Engineer: The target is a cytochrome c from Pseudomonadota: MALGALAAQALSSQAHADPAAGRKLVEEVCQQCHGLDGLALEADAPNLAGQNRSYLARQLWAFRAGERQDPKMSPSAVGLSDQDIIDVAEWYSSIDIAVKSPQ

The starting nanobody is: QVQLVETGGGLVQPGGSLRLSCTASGFGLSKGMKTWYRQAPGKQRELVAVILNKGNSTNYTDSVRGRFTISRDNTKNMVYLQMNSLKPEDTAVYYCNVFLTESWGQGTQVTVSS

Predicted complex (target, then binder):
Amino acid sequence: MALGALAAQALSSQAHADPAAGRKLVEEVCQQCHGLDGLALEADAPNLAGQNRSYLARQLWAFRAGERQDPKMSPSAVGLSDQDIIDVAEWYSSIDIAVKSPQ
Amino acid sequence: QVQLVETGGGLVQPGGSLRLSCTASGFGLSKGMKTWYRQAPGKQRELVAVILNKGNSTNYTDSVRGRFTISRDNTKNMVYLQMNSLKPEDTAVYYCNVFLTESWGQGTQVTVSS
């Protein structure tokens, strides 16, 4: 049981993410649609700035595995290693955002 | 605007080889992810290969892995697809793309037939 807990904790606390490497990948693969700052430049692309790290990584894994399909995101994800996905997710999730509620 | 020109297709026998080339005109080609797609008659366009600048990372669809090799020459704005051990099911029009742009070239026909 300790091995399972250690593995889960290592995944949740693994800080092997490299946001500088993530930035370079974002510039090459992601920014044309999502922006370097995570503010989407294409109408059918979502903003990514400040989204949860684990959610971003899970979606990229799903696109790469073909469990989630999209004409643009599926090819974008297929060339990314596991480390690349971690790094890209770190870049976008680490962007600070401020929210102003609508009146 | 990026304009893409694919060349190098032709008629070959099974087991043969072809080398496809893609010339891009426009700025920024060397900075973006490059891909090859193919479209067989009556089928949807499908991804074949991808290459990233980072680490020269490549990946391939399973049906071509080990037979096709994507490569690039950023100084000439060229991307290539070396196709070995060709099979009849590889028959298709082949297209390159950069940054997954909505612009497509006319493609180059590859026909593998005995």

Where do they meet?

Analyst: On a mostly helical patch of the target that includes Leu25, Glu28, Gln32, Lys72, Pro75 to Gly79, and Asp84. Numbering is sequential along each chain, not by an antibody scheme. Every structure and change in binding here is a prediction, not a measurement.

Engineer: What does Met33Leu/Gly55Arg do to the nanobody?

Analyst: It ranks far worse. In CDR1, Met33 rests against the target's Ser76, while Gly55 in CDR2 has no steady contact. The mutant finds no reliable pose, and either substitution could be responsible.

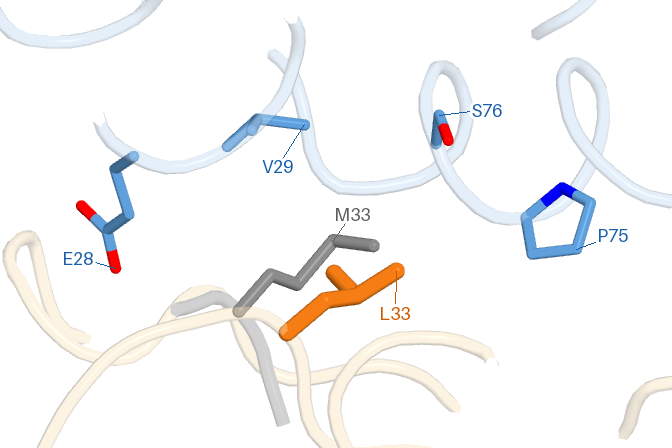
Met33Leu near target Glu28, Val29, Pro75 and Ser76, with the old side chain gray, the new one orange and target residues blue. Each close-up shows one of several predicted models, with close polar atoms joined by dashes; the text counts only contacts that most of the models share.

Engineer: And Asn53Gly/Gly55Arg?

Analyst: This is predicted to impair binding greatly. Asn53, in CDR2, lies against the target's Glu28 and hydrogen-bonds to it through its backbone. The mutant cannot be placed confidently, and the two effects cannot be separated.

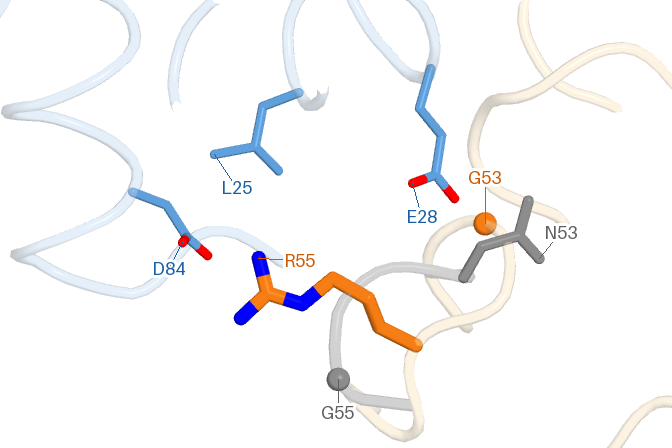
Asn53Gly/Gly55Arg laid onto the parent's pose, near target Leu25, Glu28 and Asp84.

Engineer: What about Phe99Gly in CDR3?

Analyst: It ranks about the same, so the parent stays. The ring leans on the target's Glu28 and Gln32, whereas glycine only grazes Gln32. The binder's Met33 gains contact with target Pro75, which may compensate.

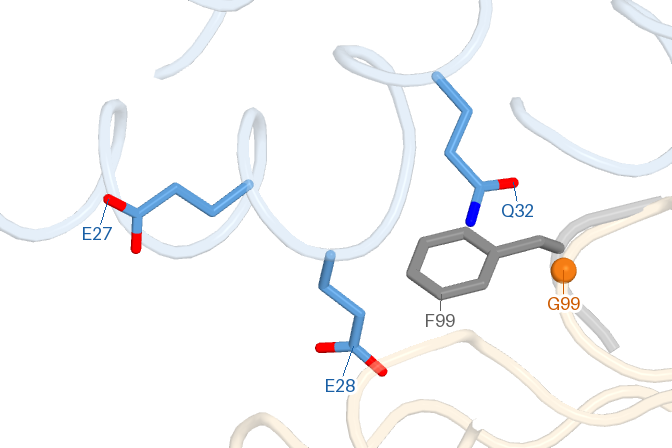
Phe99Gly beside target Glu27, Glu28 and Gln32.

Engineer: How does Leu52Ile/Gly55Arg fare?

Analyst: It ranks far worse. Leu52, in CDR2, packs against the target's Glu28 and Gly79, and the mutant has no dependable pose. Isoleucine's branching may fit poorly, but Gly55Arg is common to three mutants that lose the pose, so it is suspect too.

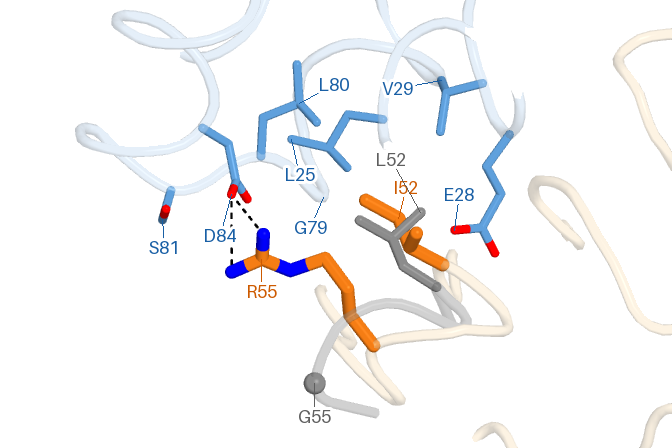
Leu52Ile/Gly55Arg near target Leu25, Glu28, Gly79 and Asp84.

Engineer: And Asn53Gly alone?

Analyst: That also ranks far worse, with no convincing pose, even without the arginine. Glycine removes the side chain that lies against the target's Glu28, and may loosen the backbone that hydrogen-bonds to it.

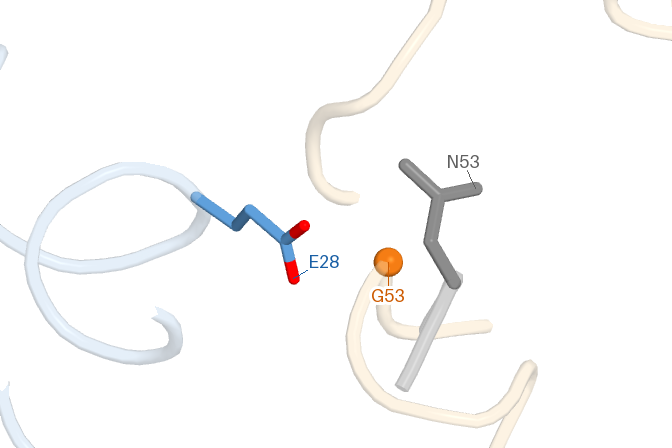
Asn53Gly beside target Glu28.

Engineer: What happens with Met33Lys?

Analyst: A large loss of binding is predicted. Methionine's contact with target Ser76 gives way to an uncertain pose. Lysine is similarly long and flexible, but its charge is probably costly to bury here.

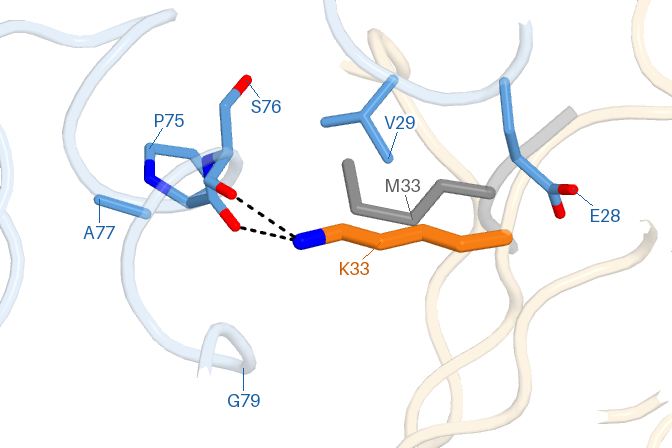
Met33Lys near target Glu28, Val29, Pro75 and Ser76.

Engineer: And Asn53Asp?

Analyst: It ranks far worse, with no trustworthy pose. Aspartate keeps asparagine's shape but would put a negative charge against the target's Glu28. Together with the glycine result, this suggests the position needs a side chain, and not an acidic one.

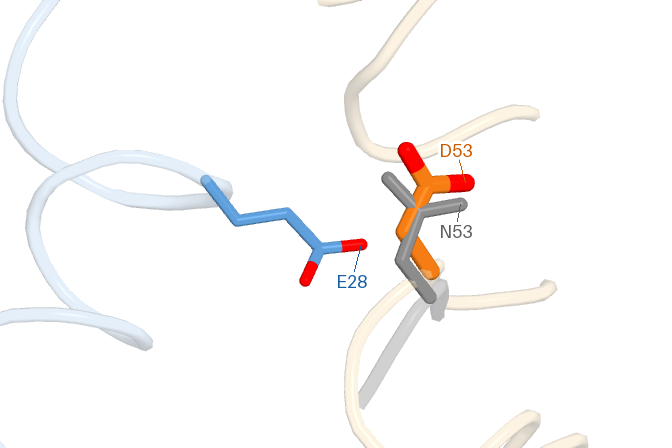
Asn53Asp beside target Glu28.

Engineer: What does Leu52Arg do?

Analyst: It is predicted to impair binding severely, and the pose becomes unreliable. Arginine could in principle pair with the target's Glu28, but it may be too long and polar for leucine's place against Glu28 and Gly79.

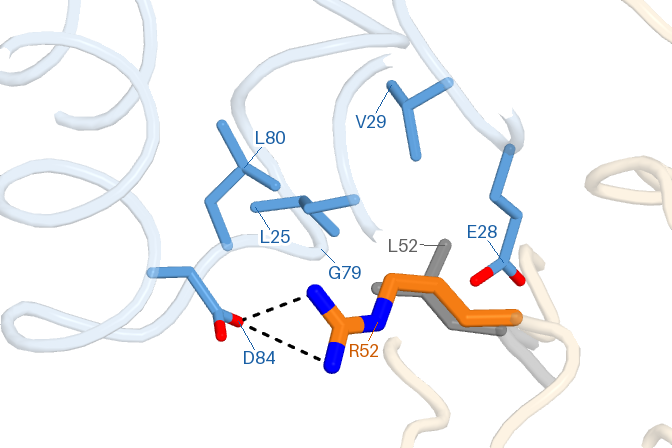
Leu52Arg near target Leu25, Glu28, Gly79 and Asp84.

Engineer: How about Met33Leu/Ser57Asn?

Analyst: This mutant ranks worse. Where methionine packs against the target's Ser76, leucine only brushes Glu28, Pro75 and Ser76. In CDR2, Asn57 keeps serine's faint touch on target Gly79 and adds one on Asp84, while binder Val50 gains contact with target Val78. Looser packing at 33 may be the cost, though that substitution is not isolated.

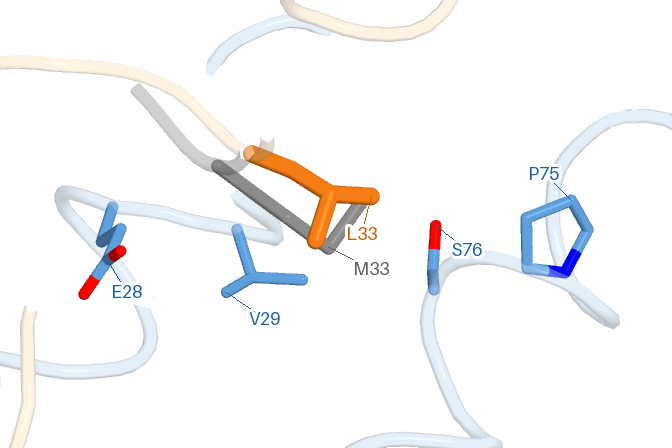
Met33Leu near target Glu28, Val29, Pro75 and Ser76.

Engineer: And Asn59His in CDR2?

Analyst: It ranks better and becomes the parent. Asparagine hydrogen-bonds to the backbone of the target's Val78, whereas histidine packs against that residue. A ring on a nonpolar neighbor may be worth more than a hydrogen bond that competes with water.

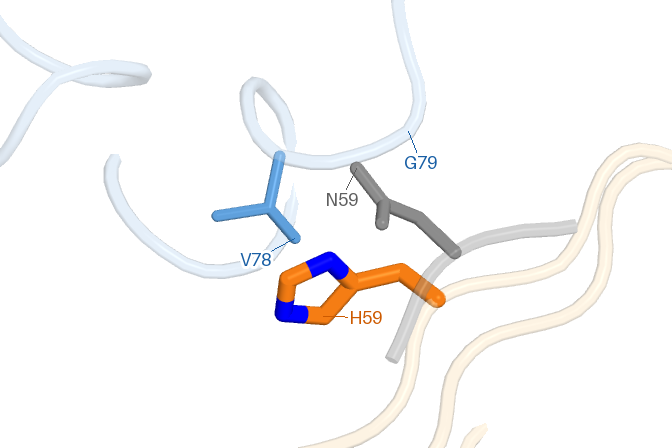
Asn59His beside target Val78 and Gly79.

Engineer: What does Lys54Ser do to this parent?

Analyst: It is predicted to impair binding. Lys54, in CDR2, forms a salt bridge with the target's Asp84, lies against Leu25 and makes a backbone hydrogen bond to Glu28. Serine keeps the last two and adds another hydrogen bond to Glu28, which apparently cannot replace the salt bridge.

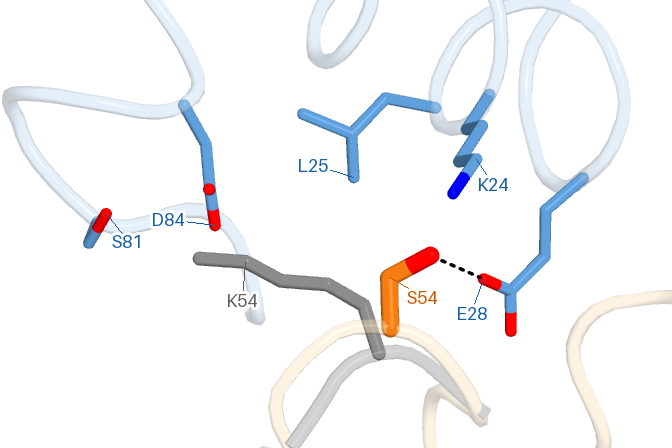
Lys54Ser near target Leu25, Glu28 and Asp84.

Engineer: And Asn53Gly, now that His59 is in place?

Analyst: Once again it ranks far worse. Without the asparagine against target Glu28, no confident pose emerges, so His59 does not make up for its loss.

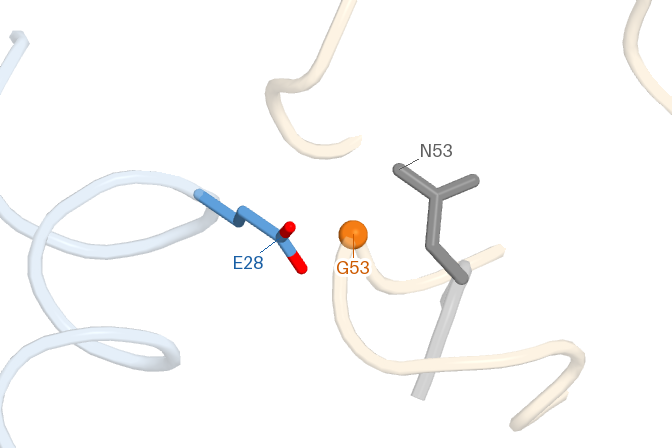
Asn53Gly beside target Glu28.

Engineer: What about Gly28Thr/Glu102Asp?

Analyst: The pair is predicted to improve binding, and both join His59 in the parent. The binder's position 28, in CDR1, has no steady target contact before or after. In CDR3, Asp102 keeps glutamate's salt bridge to target Lys72 and still sits near the like-charged Glu42. These contacts do not explain the gain, and neither substitution can take the credit alone.

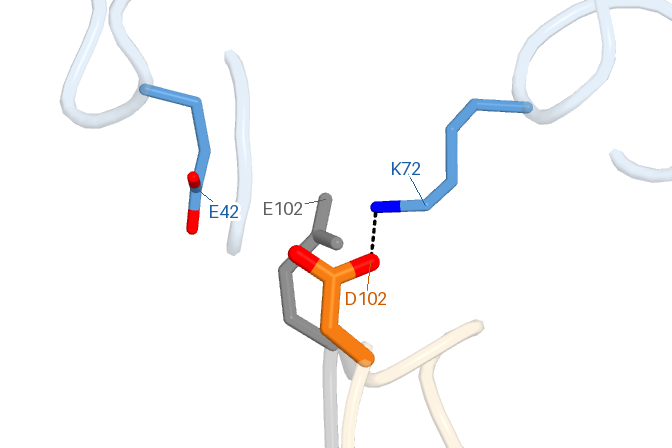
Glu102Asp near target Glu42 and Lys72.

Engineer: How does Lys31Tyr/Lys54Ser compare?

Analyst: It ranks far worse than the new parent. Lys31, in CDR1, skims the target's Glu27 and Glu28, and tyrosine skims only Glu28. Ser54 hydrogen-bonds to Glu28 but loses lysine's contact with Leu25 and salt bridge to Asp84, while binder Leu100 gains contact with target Ser76. Removing two positive charges beside an acidic surface is a plausible cause.

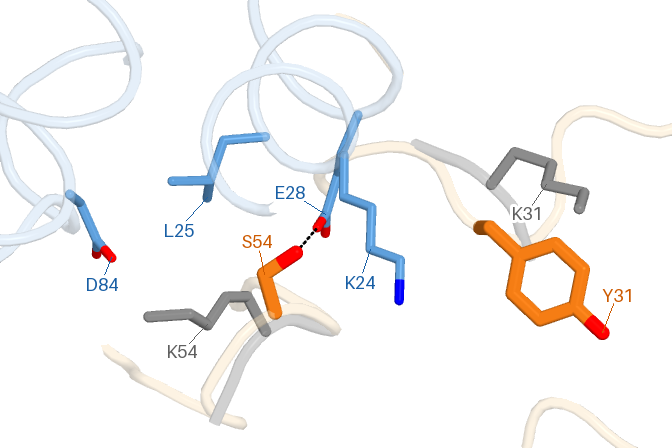
Lys31Tyr/Lys54Ser, with target Lys24, Leu25, Glu28 and Asp84.

Engineer: And Lys31Tyr by itself?

Analyst: It ranks worse, though less so than the pair. Both side chains make only glancing contact with the target's Glu27 and Glu28, so packing does not explain it. Lysine may supply a longer-range attraction to those acids.

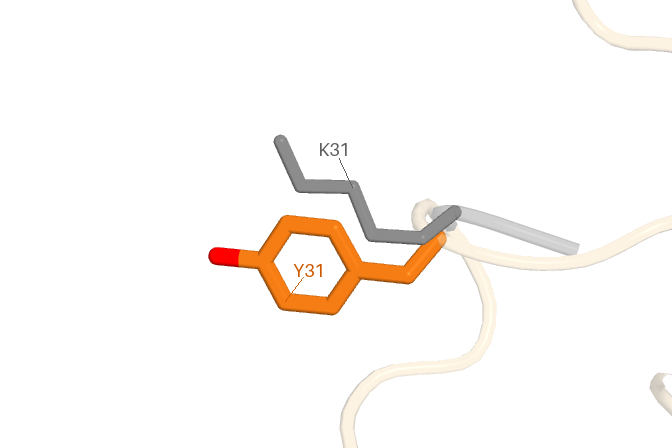
Lys31Tyr, with no target residue close enough to be drawn.

Engineer: What about Lys31Tyr/Gly32Leu?

Analyst: The prediction is for greatly impaired binding. Tyr31 just brushes the target's Glu28, and Leu32 adds a light touch on target Gln32 to glycine's on Glu28. Meanwhile binder Met33 loses the backbone-to-backbone hydrogen bond it makes with Glu28 in the parent, and Asn53 stops packing there. Since the drop exceeds that for Lys31Tyr alone, leucine probably distorts CDR1.

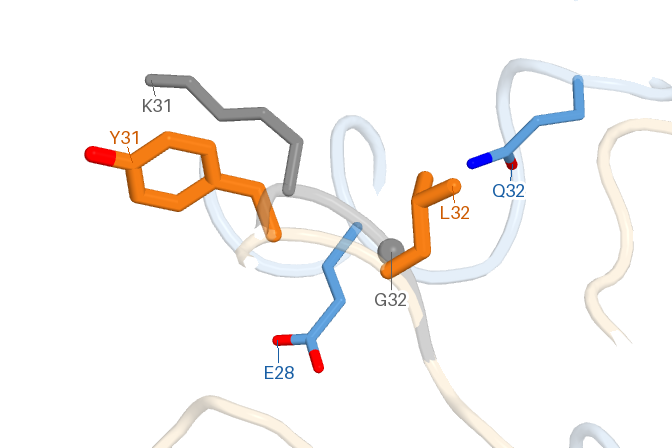
Lys31Tyr/Gly32Leu near target Glu28 and Gln32.

Engineer: Which design comes out best overall?

Analyst: The one carrying Gly28Thr/Asn59His/Glu102Asp. It ranks far better than the start, with a moderately confident predicted interface. Its sequence is: QVQLVETGGGLVQPGGSLRLSCTASGFTLSKGMKTWYRQAPGKQRELVAVILNKGNSTHYTDSVRGRFTISRDNTKNMVYLQMNSLKPEDTAVYYCNVFLTDSWGQGTQVTVSS

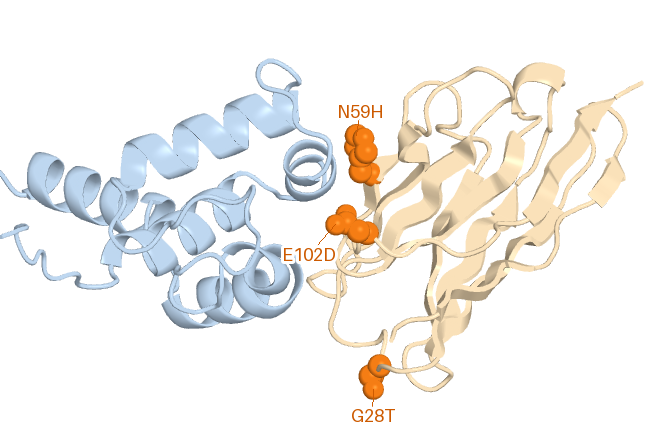
The final complex, with the target pale blue, the binder pale orange and side chains that differ from the start as orange spheres.

Engineer: So what does this target want from a binder?

Analyst: The predictions favor a close fit around the target's Glu28, made by the binder's Leu52, neutral Asn53 and the backbone of Met33, whose uncharged side chain lies against target Val29 and Ser76. A small Gly32 appears to preserve that fit.

They also favor complementary charges: binder Lys54 for target Asp84, Lys31 near Glu27 and Glu28, and an acid at 102 for Lys72. The best design has aspartate there, together with Thr28. Histidine is preferred to asparagine at 59, against target Val78. Binder Leu47 and Leu100 cover target Pro75, though neither is varied, and Phe99's ring seems dispensable.

The predictions argue against lysine at 33, arginine at 52, glycine or aspartate at 53, bulk at 32, and giving up the lysine at 31 or 54. Leucine at 33, isoleucine at 52 and arginine at 55 are doubtful, appearing only in combinations that rank below the parent.